Nanobody substitutions against a Paenibacillus DUF4183 protein

The target was a DUF4183 domain-containing protein from Paenibacillus, and the sequence used may represent a single domain of it. The site for the binder, a nanobody, combined strand residues with a short helical segment and neighboring loops.

Target sequence: MQGAPGPQGPRGEPGEVILPGVVVTPDVMRYFYTTDALVALDPPLIIPANQFTDDNGNAVSEIMEISQSGYANLYINGMMQEGRIFSVTPEALTLYSPGDVLLEGTPVILQVFQFNAQVVV

Starting nanobody: QVQLVESGGGLVQSGDSLRLSCTASGRISDLFSMGWYRQAPGKRRELVADIYSGDYKRYADSVKGRFTISRDNTKDTVYLQMNSLKPEDTAVYYCNALGPNGGGKYWGKGTQVTVSS

Predicted complex (target, then binder):
């Protein structure tokens, strides 16, 4: 007699409810630019991606794309800015703030966050 | 999230005018900019005109003096008045909007403009 095959697991049976583990991993990039002249923020100032350096001082070709699970922080002269005065795309940082000017040598630091969730079993 | 719907495209003759409109729905008061891009067959999509939340307007050199961008009082609709149209203006015209911060880049489905000589 052939040993009976082990029974097929019960169909449709989840004996227990198991909640999956979730790991959330941030991708964070920082981009650095310093103004080289006095510049108004009206008309809008467009800073192309290639004008930034990264944390290692390397030239940047593209700003990290932000999906719906990401956002950006902008610091001008060390001060965090309201999100309404800027927009970030992979191609550029655009600043628009009528009545404001940046002095020569003003550091502009862009920090971009992207959060990725992964289910682990 | 923002949805953009264009209208007003069509077939016209050289020298004619058209007016495009684009209506945004969703969180309209949060938009950083709205505007128009165009793409002709075999070419890259290019900026035509846009308008920022404080009424600053930007135009491509090829359309300056002929095209005018404007926005209605509610700021949920932008218009592109296209005067003195040329065959080289033939393209699909896409409405575009930018959210503030990393709030995204949004595109309409486009409207065809064809200018016959």
């Amino acid at each position: 007699m052939q040993g009976a095959p082990g029974p097929q697991g019960p169909r449709g049976e989840p004996g227990e409810v198991i909640l999956p583990g979730v790991v959330v991993t941030p991708d964070v990039m920082r981009y650095f630019y310093t103004t080289d002249a006095l510049v108004a923020l009206d008309p809008p100032l467009i800073i192309p991606a290639n004008q930034f350096t990264d944390d290692n001082g390397n030239a940047v070709s593209e700003i990290m794309e932000i999906s719906q699970s990401g956002y950006a922080n902008l610091y001008i002269n060390g001060m965090m800015q309201e999100g309404r005065i800027f927009s970030v795309t992979p191609e550029a940082l655009t600043l628009y703030s009528p009545g404001d000017v940046l002095l020569e040598g003003t550091p502009v630091i862009l920090q971009v966050f992207q959060f990725n969730a992964q289910v682990v079993v | 999230q923002v949805q953009l719907v264009e209208s007003g495209g069509g077939l016209v003759q050289s020298g004619d005018s058209l007016r495009l409109s684009c209506t945004a729905s969703g969180r309209i008061s949060d938009l950083f900019s709205m505007g128009w891009y165009r793409q002709a067959p075999g070419k890259r999509r290019e900026l035509v005109a846009d308008i920022y939340s404080g009424d600053y307007k930007r135009y491509a050199d090829s359309v300056k003096g002929r095209f005018t961008i404007s926005r209605d009082n509610t700021k949920d609709t932008v218009y592109l008045q296209m005067n003195s149209l040329k065959p080289e203006d033939t393209a699909v015209y896409y409405c575009n909007a930018l959210g503030p911060n990393g709030g995204g880049k949004y595109w309409g489905k486009g409207t065809q403009v064809t200018v016959s000589s």

Residues are numbered sequentially along each chain, not by an antibody scheme. On the target, the helical G83 to I85 led into a strand running from F86 to T89, with A72 and T94 also in strands and P43, P44, E91 and Y96 in loops. The nanobody met this surface with its three binding loops, CDR1, CDR2 and CDR3. A script chose the substitutions, making each variant from the best design so far. All structures and binding effects were computed, not measured.

The first variant combined G54→S in CDR2 with L98→R in CDR3. The backbone of G54 had hydrogen-bonded to target Y96, while L98 rested against target S87. The pair was predicted to be strongly deleterious. No reliable binding pose emerged, so the contacts could not show which substitution was responsible.

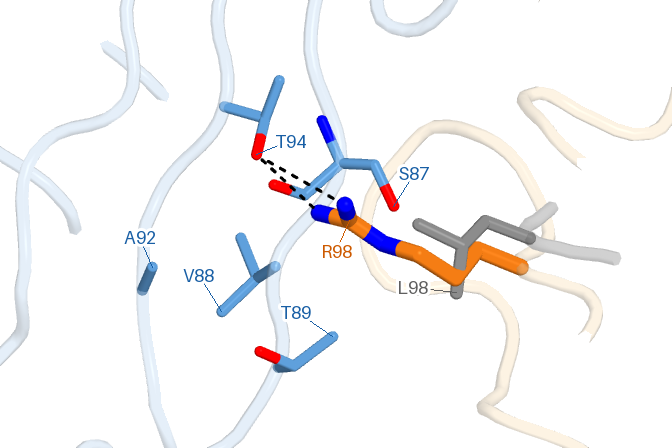
L98→R, with the old side chain in gray, the new one in orange, and target residues including S87, T89 and T94 in blue. Here and below, any dashes link polar atoms that lie close in one sampled model; only those that persist from model to model count as bonds in the text.

F32→K changed a CDR1 residue that lay against target I85, F86, S87, T94 and Y96. The modelled interaction got much weaker, and the nanobody could not be placed with confidence. A flexible, charged lysine was probably a poor replacement for a flat, nonpolar ring in such close surroundings.

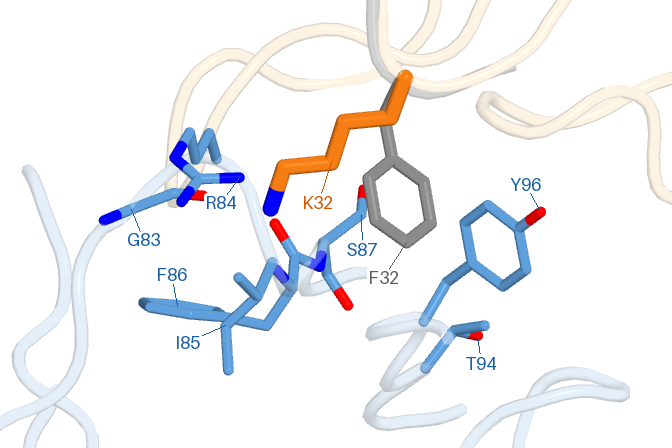
F32→K laid onto the earlier design's pose, near target I85, F86, S87, T94 and Y96.

In CDR2, Y52→M replaced a tyrosine that touched target P44 and Y96. This variant was far inferior by the score and had no dependable pose. Aromatic rings often pack well against proline and other aromatics, and methionine may have lacked the flat face to do so.

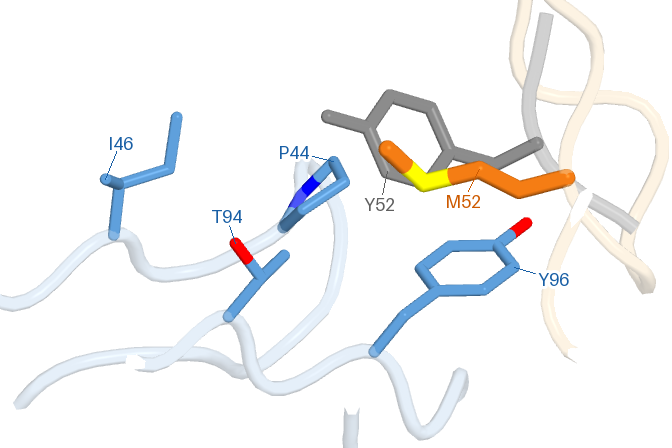
Y52→M beside target P44, I46, T94 and Y96.

Next came N101→Y in CDR3. The asparagine had touched target A72 and F86 and hydrogen-bonded to the A72 backbone, while its own backbone bonded to those of target G83, F86 and V88. The substitution was computed to be highly unfavorable. The pose was uncertain, but a bulky ring could plausibly have crowded a spot where the two main chains ran close together.

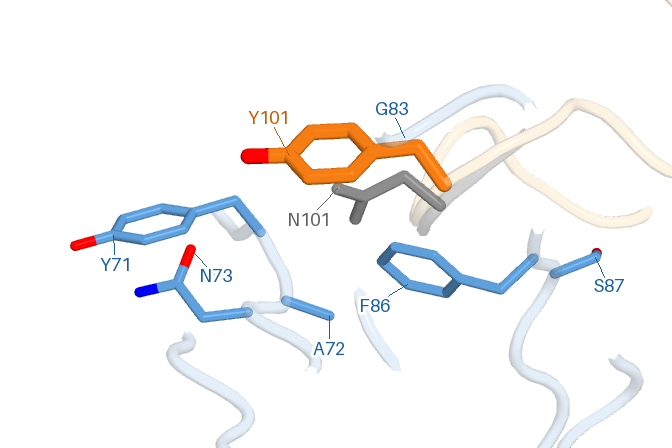
N101→Y with target A72, G83 and F86.

F32→H put a smaller, more polar ring at the CDR1 position facing target I85 to S87, T94 and Y96. It was expected to reduce affinity sharply, and it yielded no trustworthy complex. Being aromatic was apparently not enough here.

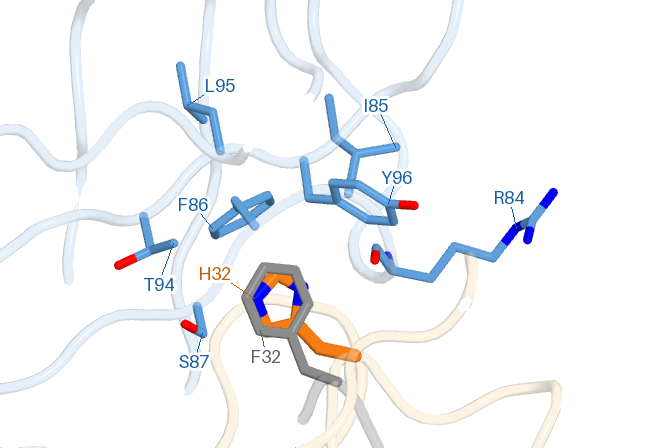
F32→H among target I85, F86, S87, T94 and Y96.

G103→N and K105→Y were made together in CDR3. G103 had no consistent contact, whereas K105 lay against target T89 and formed a salt bridge with target E91. The modelled interaction became far weaker. N103 only grazed target G70 and Y71, and Y105 touched target T89 and P90 and hydrogen-bonded to E91. Elsewhere, binder L98 gained contact with T89 and N101 with G83, but N101 lost its hold on target A72 and F32 lost target I85. The loop may have settled differently, with the new contacts failing to make up for the shift.

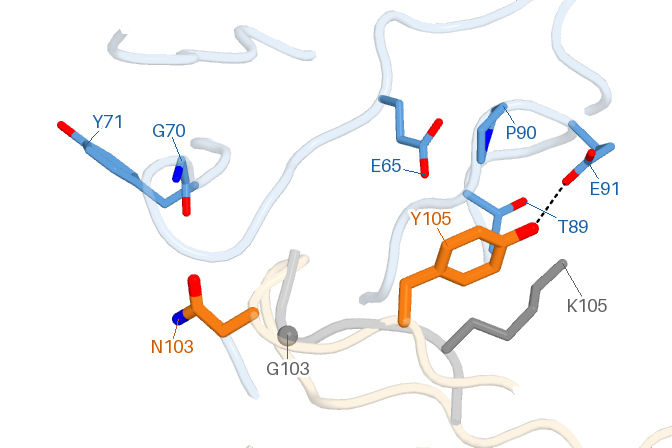
K105→Y and G103→N with target G70, Y71, T89, P90 and E91.

Another variant paired F32→W with G99→N, enlarging the ring that faced target F86 and its neighbors and replacing a CDR3 glycine whose backbone bonded to target S87. Together they were predicted to be severely deleterious. With no credible pose to inspect, crowding at either position remained only a possibility.

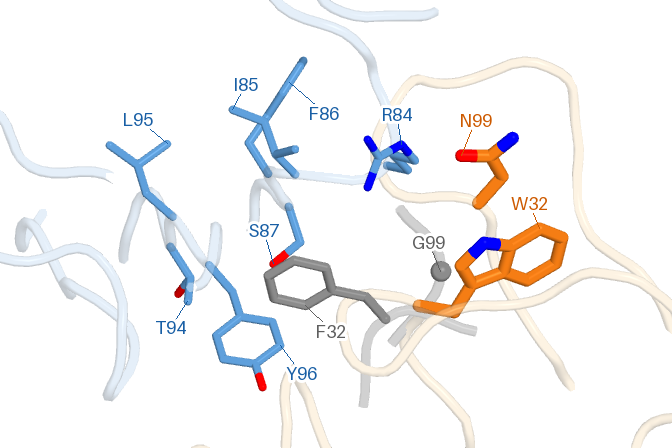
F32→W and G99→N near target F86, S87, T94 and Y96.

F32→I offered a branched aliphatic side chain to the target patch around F86, T94 and Y96. By the score it was greatly inferior, and its placement was unresolved. Since isoleucine is also hydrophobic, the size and flat shape of phenylalanine probably mattered as well.

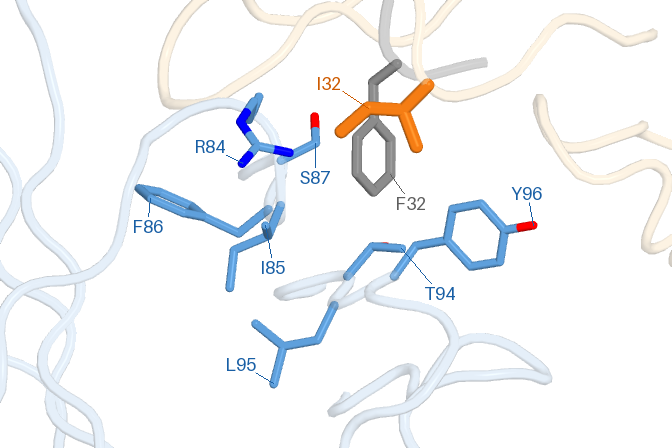
F32→I with target I85, F86, S87, T94 and Y96.

F32→I then appeared alongside Y52→N, removing both the ring near target F86 and the ring near target P44. The combination was computed to be very unfavorable, again without a reliable pose. F32→I had already done badly alone, so this revealed little about the asparagine.

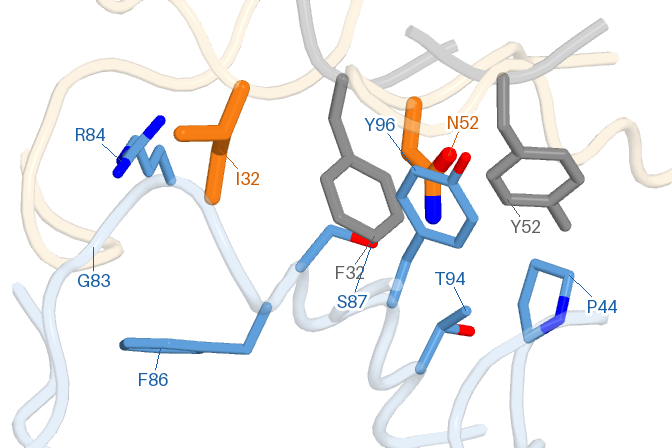
F32→I and Y52→N near target P44, F86, T94 and Y96.

N101→G and K105→E, still made on the starting design, removed the CDR3 side chain touching target A72 and F86 and reversed the charge facing target E91. The pair was predicted to be beneficial, and both substitutions were carried forward. G101 kept the backbone hydrogen bonds to target G83, F86 and V88. E105 still touched T89, although it now sat near the like-charged E91. Glycine may have eased the backbone pairing enough to outweigh that repulsion, but neither substitution was tested alone, and the contacts did not explain the gain.

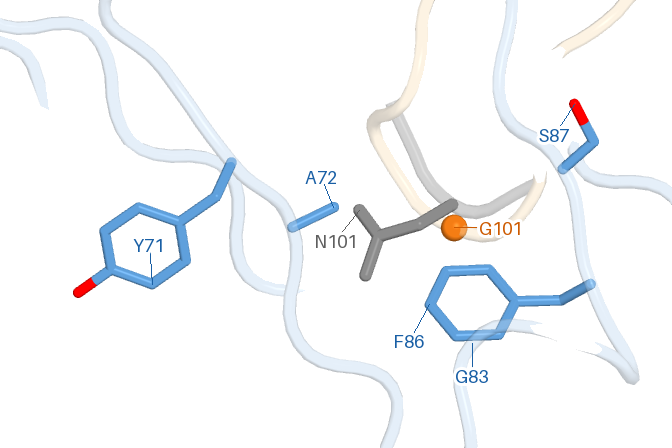
N101→G beside target A72, G83, F86 and S87.

On this new background, Y52→T shortened the CDR2 side chain lying against target P44 and Y96. The modelled interaction got weaker. Threonine still reached Y96 but no longer P44, suggesting that the tyrosine ring was useful for spanning the two loops.

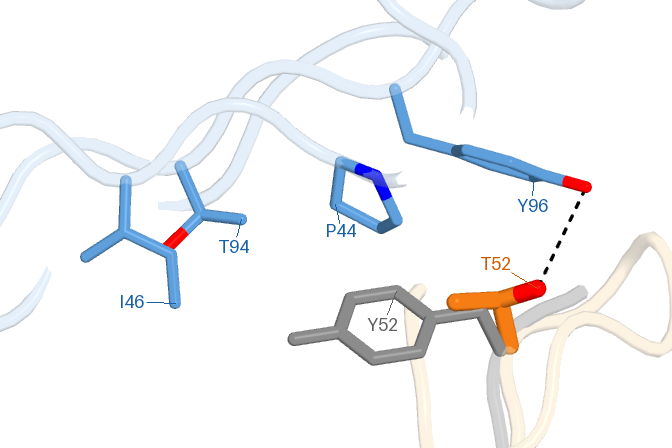
Y52→T with target P44, I46, T94 and Y96.

Y56→L in CDR2 was combined with L98→F in CDR3. Y56 had covered target P43, P44 and Y96, and L98 had touched target S87. The variant was inferior by the score. L56 lost P43, F98 contacted T89 instead of S87, and the backbone hydrogen bond from binder G54 to target Y96 disappeared. Either substitution could have contributed.

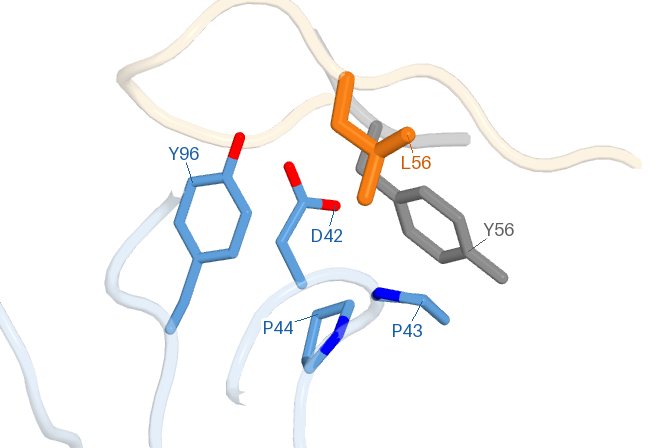
Y56→L near target D42, P43, P44 and Y96.

R58→A trimmed a CDR2 arginine that only brushed target I46. It was expected to enhance affinity and became part of the best design so far. The alanine made no lasting contact with the target, so no new interaction accounted for the result. Perhaps a long, charged side chain at the rim had cost more than it contributed.

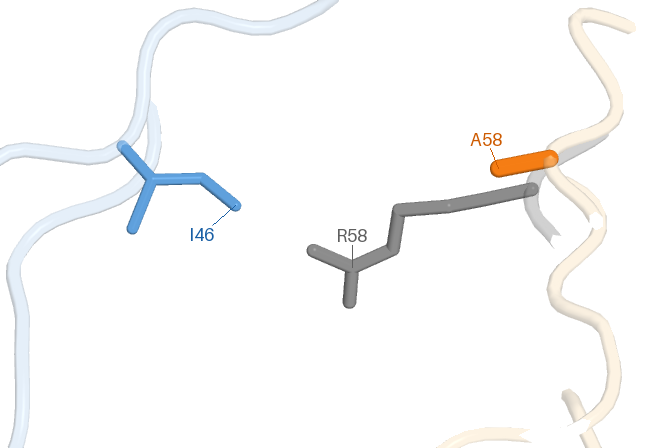
R58→A beside target I46.

L98→V shortened the CDR3 residue resting on target S87. This was computed to be unfavorable. Valine hardly reached S87, and the neighboring binder residue G99 lost its backbone hydrogen bond to the same serine. Leucine's particular length and shape seemed to help hold this stretch against the strand.

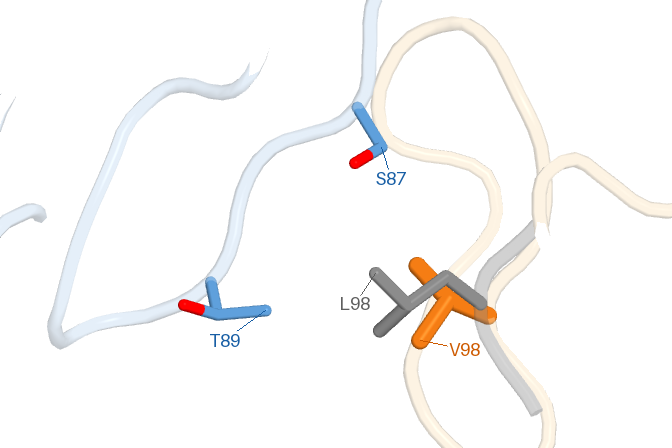
L98→V with target S87 and T89.

F32→Y added a hydroxyl to the CDR1 ring seated against target I85, F86, S87, T94 and Y96. The predicted effect was strongly deleterious. Tyrosine kept most of the packing, reached R84 and hydrogen-bonded to the backbones of T94 and Y96, though it no longer packed against Y96. Those contacts did not readily explain so large a loss. Burying the hydroxyl, or moving the ring to fit it, may have cost more than the bonds returned.

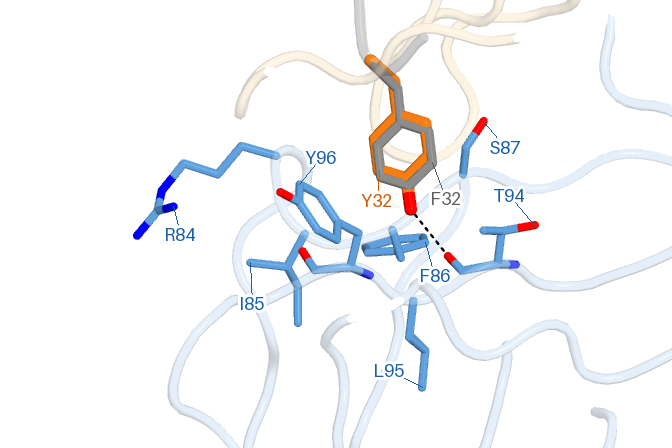
F32→Y among target R84, F86, T94 and Y96.

Y56→R and G101→W replaced the ring over target P43, P44 and Y96 and the glycine paired with the target backbone. The modelled interaction weakened greatly. R56 formed a salt bridge with target D42 but lost P44, while W101 kept the backbone bonds and added packing against target G83 and F86. Lost aromatic packing at 56 or strain from bulk at 101 could have been responsible, and the variant did not separate them.

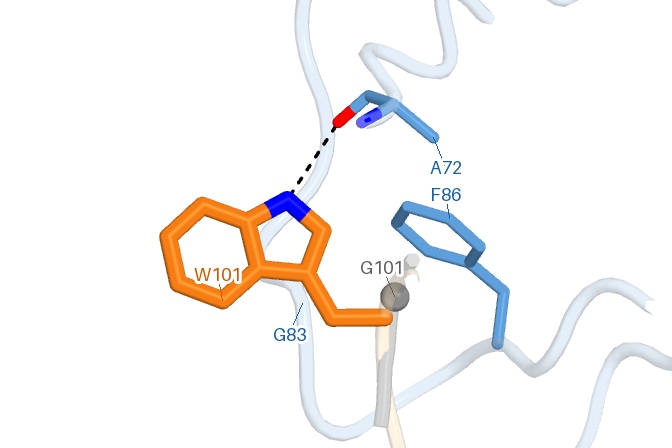
G101→W beside target A72, G83 and F86.

S53→W placed a large ring at a CDR2 position that had made only glancing contact with target Y96. The variant was superior by the score, and the substitution was kept. Tryptophan lay against target R84, Y96 and P98 and hydrogen-bonded to the R84 backbone, while binder F32 also gained contact with R84. The indole, with its broad face and hydrogen-bond donor, probably made use of surface that serine was too small to reach.

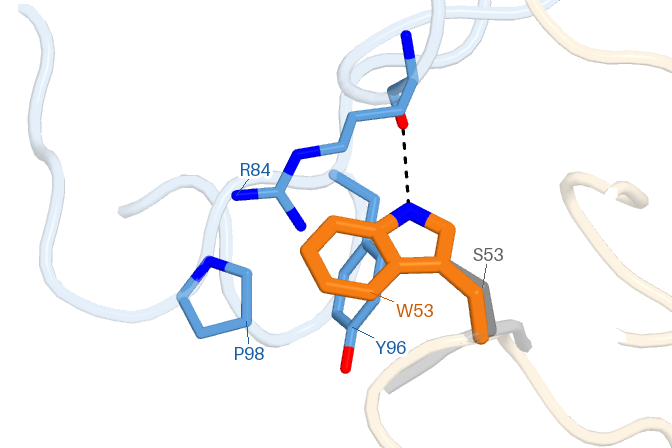
S53→W with target R84, Y96 and P98.

G101→R put a long, charged side chain on the residue whose backbone bonded to target G83, F86 and V88. It was expected to reduce affinity. Arginine packed against G83 and F86, but the backbone bond to G83 was gone. Also lost were the hydrogen bonds from binder Q1 to target Q68 and binder G54 to target Y96, along with the contact between binder E105 and target T89. Such scattered losses suggested that making room for arginine shifted the whole nanobody.

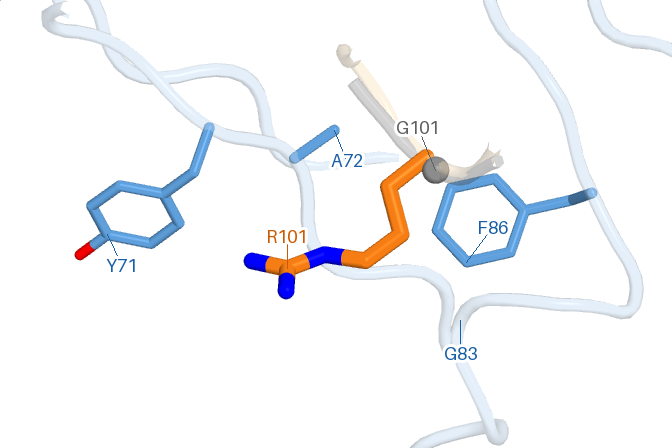
G101→R near target Y71, A72, G83 and F86.

Y56→L was also tried alone, replacing the CDR2 ring that covered target P43, P44 and Y96. It was predicted to be deleterious. Leucine retained P44 and Y96 but lost P43, and binder G54 lost its bond to Y96, just as when L98→F was present. The repeated pattern suggested that tyrosine both covered the proline pair and helped position the CDR2 backbone.

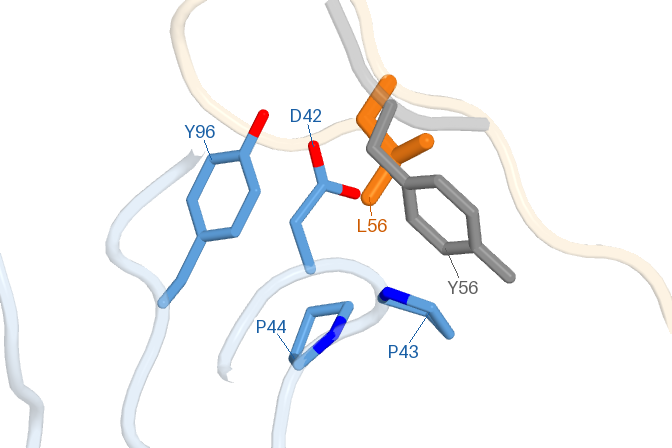
Y56→L with target D42, P43, P44 and Y96.

The best design overall carried S53→W, R58→A, N101→G and K105→E. It was far superior to the starting nanobody by the score, and its interface was predicted with confidence.

Final nanobody: QVQLVESGGGLVQSGDSLRLSCTASGRISDLFSMGWYRQAPGKRRELVADIYWGDYKAYADSVKGRFTISRDNTKDTVYLQMNSLKPEDTAVYYCNALGPGGGGEYWGKGTQVTVSS

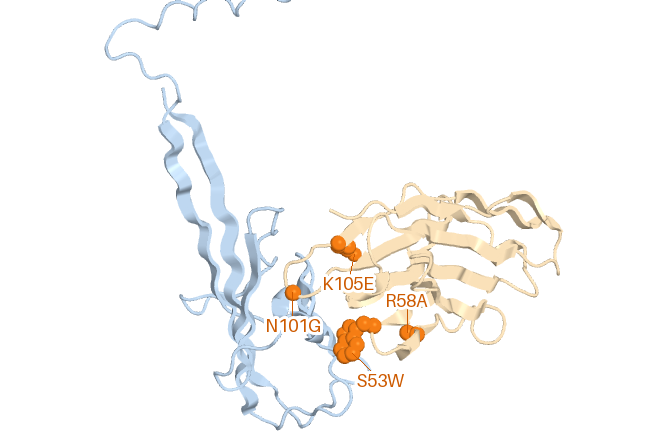
The whole final complex, with the target in pale blue, the binder in pale orange and side chains that differ from the start as orange spheres.

The predictions favored a binder that gathered aromatic side chains around target Y96. Binder position 32 needed phenylalanine, with lysine, histidine, isoleucine and even tyrosine each computed to be far worse. Tyrosines at 52 and 56 suited the target's proline-bearing loop, and tryptophan at 53 extended the interface over target R84 and P98. Among these rings, binder G54 supplied a backbone hydrogen bond to Y96.

Along the target strand, the predictions favored close backbone contact through binder G99 and G101, supported by leucine at 98. Alanine was preferred to arginine at the peripheral position 58, while glutamate at 105 was supported only in combination with G101. The changes to avoid were replacing F32, removing the rings at 52 or 56, shortening L98 and putting a bulky side chain at 101. An added hydrogen bond or salt bridge was no guarantee of better predicted affinity when existing contacts were disturbed along with it.